Interviewer: What is the target, and where does the binder sit?

Designer: It is a NIPSNAP domain-containing protein, possibly just one domain of it. The binder, a nanobody, is modelled against a patch of helices, strands and loops. Every structure and outcome here is a computer prediction, untested by experiment.

Interviewer: The target sequence is: MTSQLRIYTMKPGAMEPFVALWREHVVPARAVYGFGVTGSWTTPDGAEFVWVVEFDGDLAAFEAADKAYYDSPERAALPTSPAEYIASMDLRMLAPVA

The starting nanobody, numbered sequentially rather than by an antibody scheme, is: DVQLVESGGGLVQPGGSLRLSCAASGDILIILTMGWYRQAPGKQRELVATITLYGTTEYADSVKGRFTISRDNAKNTVYLQMNSLRPEDTAVYYCNAGALTSLDDYEDYWGQGTLVTVSS

Predicted complex (target, then binder):
């Protein structure tokens, strides 16, 4: 199981339309490529969207699936690019704490 | 828009070494994969090496053990250390990056290339 923390700083006014796109379209499209969602949050100031994506495989398999998703017809079919809402991204691989 | 600028090419004798650098600049959200490709006159462009955001590498069989790819994510820069150079390594070397930008989404970007000549 590989998990990745994703922290997006949103453009002004973009949180509501982004979350709608993410829930209805991004999550199902990533699921086709084996990705699941461990959880999702916003920060109290409303500026950041935070989520944890998971994949049943090692890092190499995660990275291959991520590339396939970015190249996929499912991602191309999104009504809007999620990137249009995002000012910056911080992506970090996670290790479990026992 | 993303721009890739290569440097470090030149003329070197067989058995010599060169280090290539490529810096990416522009309105970049994230760069997933960076890499080096090369094209000799009259030949198709071929993969030399790639490195992912998290350090996973791939190499063409012809360069394994002689070339090392590395990456500085804070500088959006990829390096290629080329050791034990041979005349067949002579080519224009191109930097490549798969990058996500907020305006153009996910695209592959290419540098203009840097010439490496290995000649006795």
């Amino acid at each position: 199981m590989t998990s990745q923390l994703r922290i997006y700083t949103m453009k002004p006014g973009a949180m509501e339309p982004f979350v709608a796109l993410w829930r209805e379209h991004v999550v199902p499209a990533r699921a086709v490529y084996g990705f699941g969602v461990t959880g999702s949050w916003t920060t109290p100031d409303g500026a950041e969207f935070v989520w944890v994506v998971e994949f049943d495989g090692d890092l190499a398999a995660f990275e291959a699936a991520d590339k396939a998703y970015y190249d996929s017809p499912e991602r191309a079919a999104l009504p809007t690019s999620p990137a249009e809402y995002i000012a910056s991204m911080d992506l970090r691989m996670l290790a479990p704490v026992a | 828009d993303v721009q890739l600028v290569e440097s470090g090419g030149g003329l070197v004798q067989p058995g010599g070494s060169l280090r290539l650098s490529c810096a990416a600049s522009g309105d970049i959200l994230i760069i997933l994969t960076m890499g080096w490709y090369r094209q000799a006159p009259g030949k198709q462009r071929e993969l030399v090496a790639t490195i992912t955001l998290y350090g996973t590498t791939e190499y063409a069989d012809s360069v394994k053990g002689r070339f090392t790819i590395s990456r500085d994510n804070a500088k959006n820069t990829v390096y290629l250390q080329m050791n034990s150079l041979r005349p067949e390594d002579t080519a224009v070397y191109y930097c490549n990056a798969g990058a996500l930008t907020s305006l153009d989404d996910y695209e592959d970007y290419w540098g203009q290339g840097t010439l490496v000549t290995v000649s006795s």

What holds them together?

Designer: In CDR1, Leu29 lies against the target's Ala83, Ile86 and Met89, Ile30 against Leu91, and Leu32 against Tyr70. In CDR2, Thr52 and Thr56 hydrogen-bond to the target's Glu63, with Tyr54 alongside. In CDR3, Leu100 and Tyr106 meet the target's Tyr70, and Asp105 forms a salt bridge with its Arg75.

Interviewer: Should changing the binder's leucine 29 to phenylalanine be avoided?

Designer: Yes, predicted binding drops sharply. The ring keeps leucine's three target partners and adds Pro82, but the nanobody shifts, breaking hydrogen bonds to the target's Glu63 and Gln4. The extra bulk may be hard to accommodate.

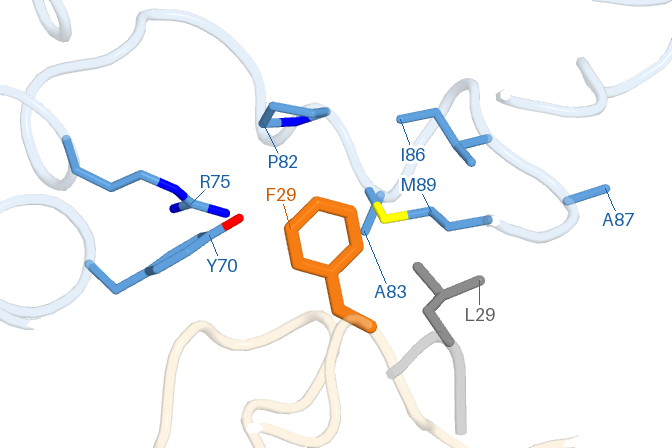
Leucine 29 to phenylalanine, with the old side chain gray, the new one orange, and target residues including Pro82, Ala83, Ile86 and Met89 blue. In every panel, a dashed line is a polar contact in that particular model; only those that persist from model to model count as bonds in the text.

Interviewer: Does tyrosine 54 to phenylalanine improve recognition of the target?

Designer: Yes, modelled recognition improves. Tyrosine hydrogen-bonds to the target's Gln4 and touches Leu59, Glu63 and Met93. Without the hydroxyl, the ring settles against the strand residues Leu91, Arg92 and Met93, which suggests this largely greasy surface prefers a nonpolar partner. This becomes the best design so far.

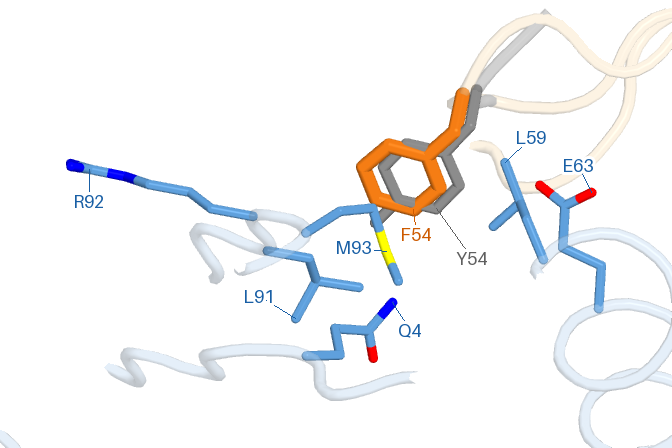
Tyrosine 54 to phenylalanine, with the target's Gln4, Leu91, Arg92 and Met93.

Interviewer: Is leucine 53 to tyrosine expected to increase affinity?

Designer: No, little difference is expected. Either side chain only grazes the target's Leu91, so the position probably contributes little. Leucine stays.

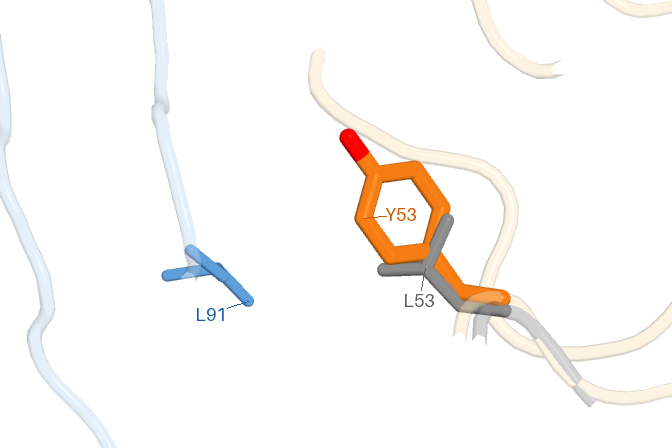
Leucine 53 to tyrosine, with the target's Leu91.

Interviewer: Is leucine 100 to isoleucine tolerated without loss of affinity?

Designer: No, predicted affinity falls. In the best design so far, leucine rests on the target's Ala83 and Met89, whereas isoleucine meets Tyr70 instead. The binder's Leu29 also loses Met89. Branching nearer the backbone may spoil the fit.

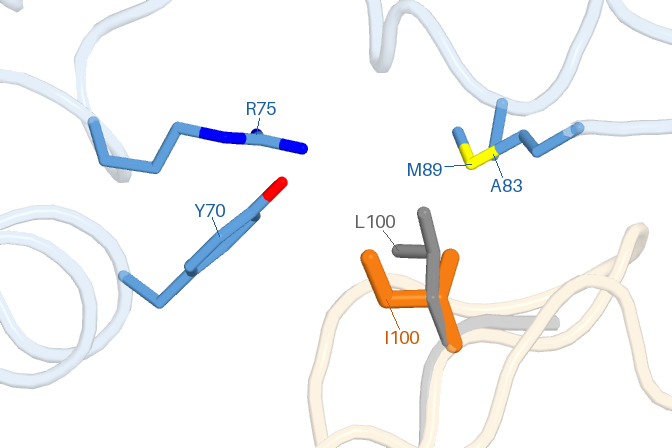
Leucine 100 to isoleucine, with the target's Tyr70, Ala83 and Met89.

Interviewer: Should we avoid phenylalanine 54 to methionine?

Designer: Not necessarily; it is predicted to be about neutral. Methionine keeps the target's Leu91 and Met93 and trades Arg92 for Leu59. A long, flexible, nonpolar chain can apparently stand in for the ring, but phenylalanine stays.

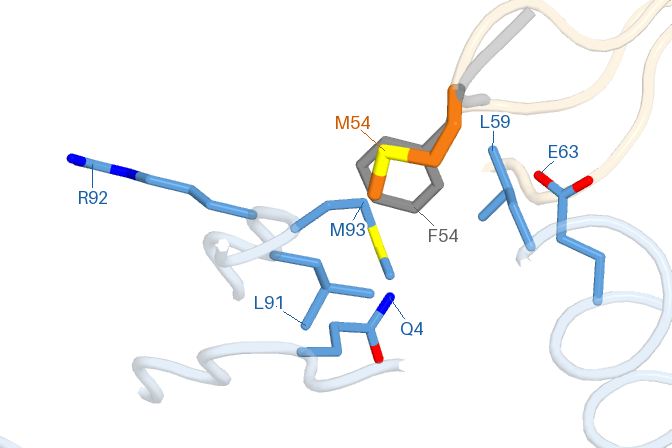
Phenylalanine 54 to methionine, with the target's Leu59, Leu91, Arg92 and Met93.

Interviewer: Does leucine 32 to alanine give better recognition?

Designer: No, computed recognition is far worse. The nanobody adopts a different pose, with alanine against the target's Glu63 instead of Tyr70. Leucine's contact with that ring may help fix the orientation.

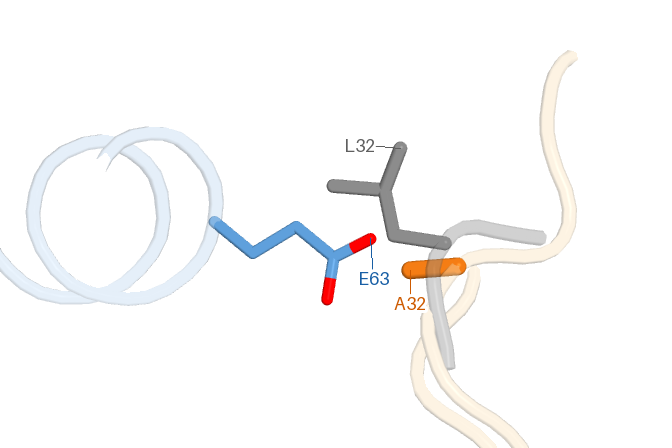
Leucine 32 to alanine, with the old binder laid onto the new pose and the target's Glu63 shown.

Interviewer: With Phe54 now in the binder, is leucine 29 to phenylalanine expected to raise affinity?

Designer: No, a large decrease is expected. The ring touches the same target residues as leucine, but the binder's Leu100 loses Ala83 and its Asp105 loses the salt bridge to Arg75. In both backgrounds, bulk here seems to disturb contacts elsewhere.

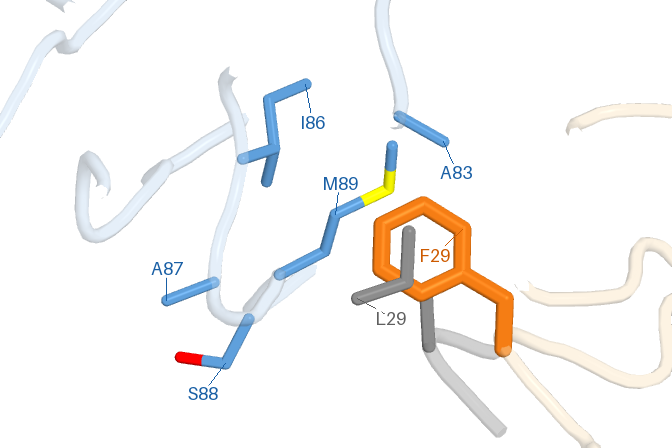
Leucine 29 to phenylalanine, with the target's Ala83, Ile86 and Met89.

Interviewer: Is serine 102 to proline tolerated?

Designer: Yes, and predicted affinity even improves. Serine hydrogen-bonds to the backbone of the target's Ala83, while proline merely brushes Lys11, Ala83 and Glu84. The contacts don't explain the gain, though proline may stiffen CDR3 in a useful shape. This variant is now the best design so far.

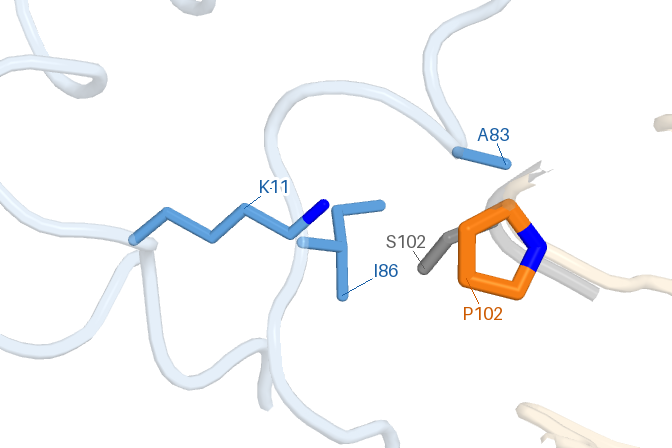
Serine 102 to proline, with the target's Lys11, Ala83 and Ile86.

Interviewer: Is aspartate 105 to alanine a change to avoid?

Designer: Yes, modelled binding drops steeply. Aspartate pairs with the target's positive Arg75 and hydrogen-bonds to Ser81. Alanine can do neither, so CDR3 probably loses an anchor.

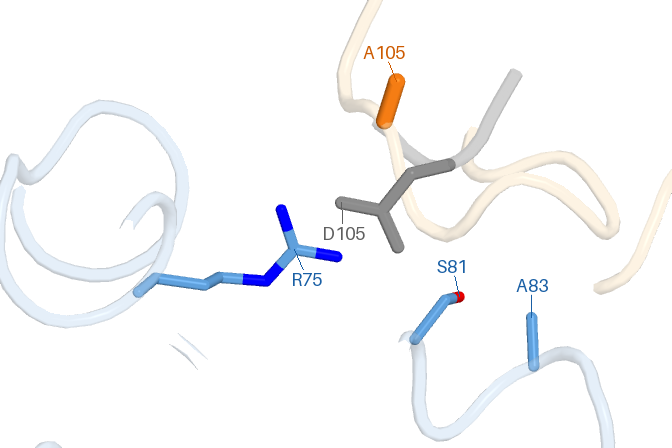
Aspartate 105 to alanine, with the target's Arg75, Ser81 and Ala83.

Interviewer: Does returning phenylalanine 54 to tyrosine improve recognition?

Designer: No, predicted recognition worsens. Both rings touch the target's Leu59, Leu91, Arg92 and Met93. Tyrosine adds hydrogen bonds to Gln4 and the Leu91 backbone, but the binder's backbone bond from this position to Glu63 disappears. The new bonds may not repay the cost of taking a hydroxyl out of water.

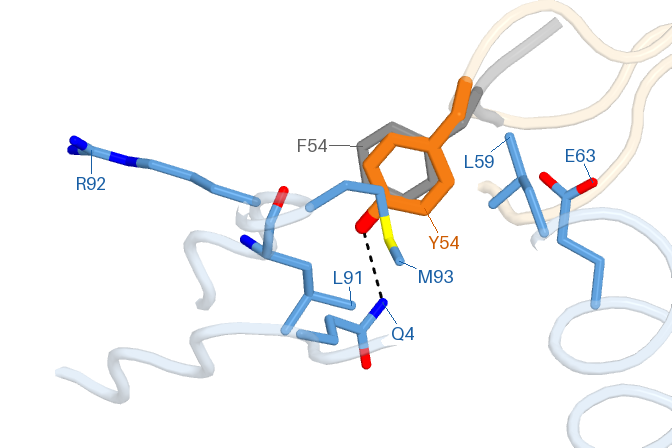
Phenylalanine 54 to tyrosine, with the target's Gln4, Glu63 and Leu91.

Interviewer: Would you expect leucine 100 to phenylalanine to increase affinity?

Designer: No, I expect a large decrease. In the best design so far, leucine spans the target's Tyr70, Ala83 and Met89. Phenylalanine loses Tyr70, perhaps because a rigid ring fits this space poorly.

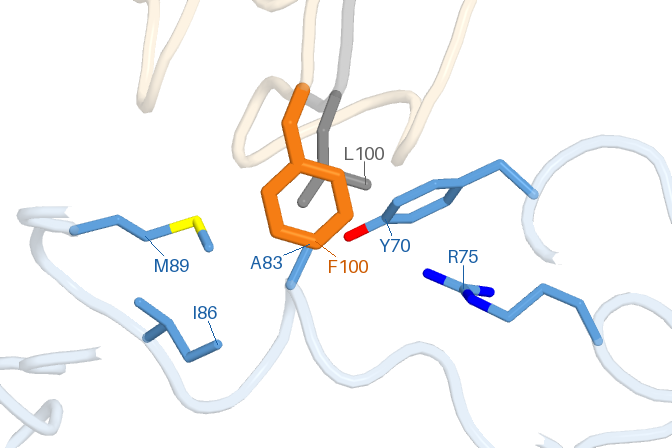
Leucine 100 to phenylalanine, with the target's Tyr70, Ala83 and Met89.

Interviewer: Is leucine 100 to tyrosine tolerated without losing affinity?

Designer: No, computed affinity declines. Tyrosine keeps all three target partners and hydrogen-bonds to Arg75 and the Ala83 backbone, while the binder's Asp105 sits less snugly against Ser81. Those bonds may only partly offset an awkward shape. Leucine stays.

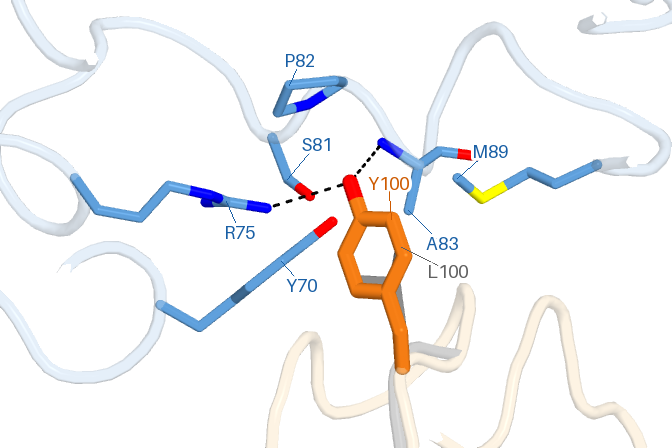
Leucine 100 to tyrosine, with the target's Tyr70, Arg75, Ser81 and Ala83.

Interviewer: Should tyrosine 106 to arginine be avoided?

Designer: Yes, predicted binding is much weaker. Arginine still touches the target's Tyr70 but brings a positive charge near its Lys67, and the binder's Asp105 loses hold of Ser81. Repulsion is a plausible cause.

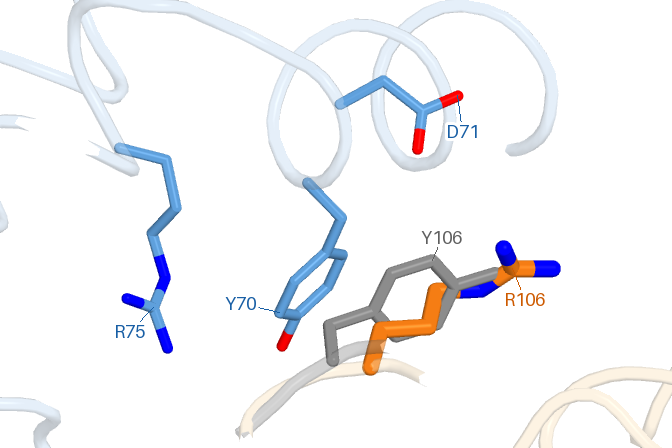
Tyrosine 106 to arginine, with the target's Tyr70, Asp71 and Arg75.

Interviewer: Does phenylalanine 54 to leucine improve recognition?

Designer: No, modelled recognition suffers badly. Leucine touches the target's Leu59, Glu63 and Met93 but loses Leu91, Arg92 and the backbone bond to Glu63. Being nonpolar seems insufficient without the reach of phenylalanine or methionine.

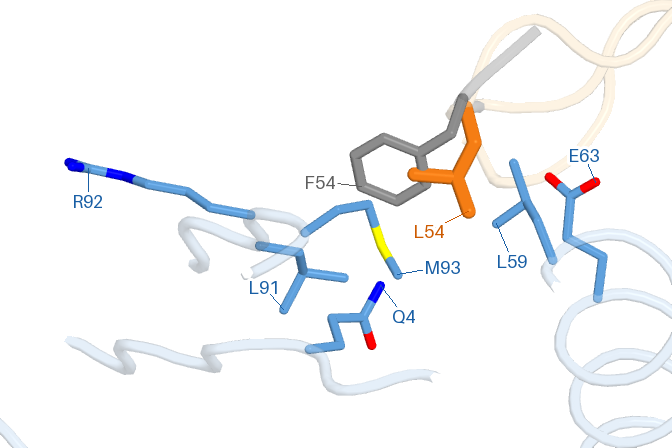
Phenylalanine 54 to leucine, with the target's Leu59, Glu63, Leu91, Arg92 and Met93.

Interviewer: Is proline 102 to arginine expected to increase affinity?

Designer: No, a decrease is expected. Where proline makes only glancing contact, arginine lies against the target's Lys11 and Ala87 and hydrogen-bonds to the Ala87 backbone. Like charge beside Lys11, or lost loop stiffness, may outweigh those gains.

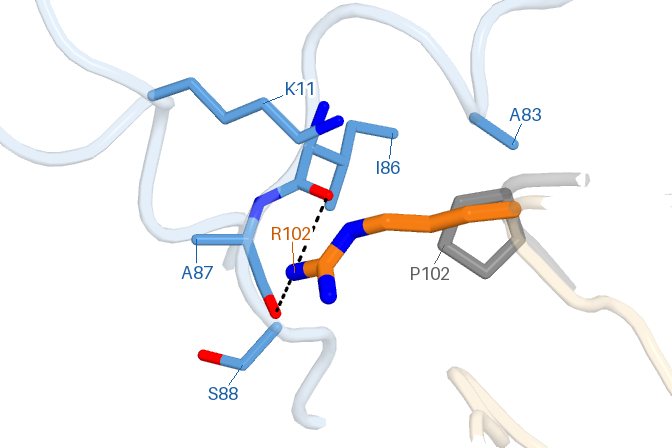
Proline 102 to arginine, with the target's Lys11, Ala83 and Ala87.

Interviewer: Is threonine 56 to isoleucine tolerated?

Designer: Yes, and affinity is predicted to rise. Threonine touches the target's Ala60 and hydrogen-bonds to Glu63. Isoleucine gives up that bond but covers both Leu59 and Ala60, while the backbone of the binder's Leu53 gains a bond to Glu63. The likely benefit is more nonpolar contact with the glutamate still satisfied. This change is kept.

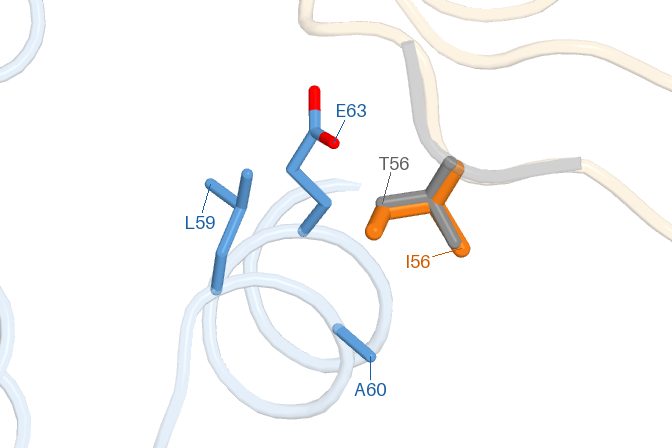
Threonine 56 to isoleucine, with the target's Leu59, Ala60 and Glu63.

Interviewer: Which design is best overall?

Designer: The one combining tyrosine 54 to phenylalanine, serine 102 to proline and threonine 56 to isoleucine. It is predicted to bind far better than the start, with a confidently modelled interface.

Its sequence is: DVQLVESGGGLVQPGGSLRLSCAASGDILIILTMGWYRQAPGKQRELVATITLFGITEYADSVKGRFTISRDNAKNTVYLQMNSLRPEDTAVYYCNAGALTPLDDYEDYWGQGTLVTVSS

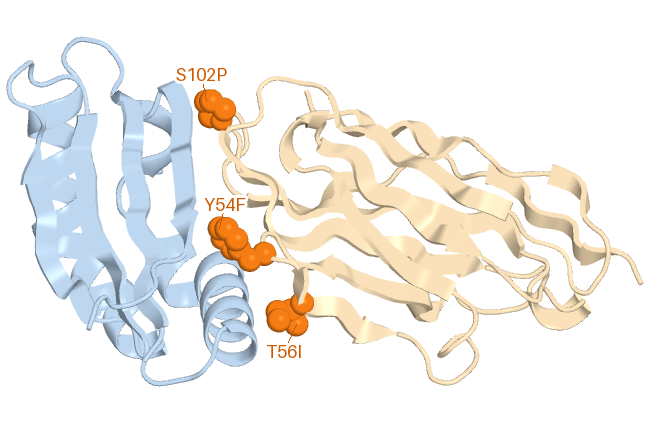
The whole final complex, with the target pale blue, the binder pale orange and the side chains that differ from the start as orange spheres.

Interviewer: What does this target want from a binder?

Designer: The predictions favor closely fitted nonpolar side chains. That means leucines at binder positions 29, 32 and 100, covering the target's Tyr70, Ala83, Ile86 and Met89. Position 54 does best with phenylalanine or methionine reaching Leu91 and Met93, and 56 with isoleucine over Leu59 and Ala60. In CDR3 they favor proline at 102, tyrosine at 106 against the target's Tyr70, and aspartate at 105 for its Arg75 and Ser81. The binder's Thr52 and CDR2 backbone supply hydrogen bonds to the target's Glu63.

They argue against aromatic rings at 29 or 100, isoleucine at 100, alanine at 32 or 105, tyrosine or leucine at 54, and arginine near the target's Lys11 or Lys67. Extra hydrogen bonds alone do not make a better predicted binder here.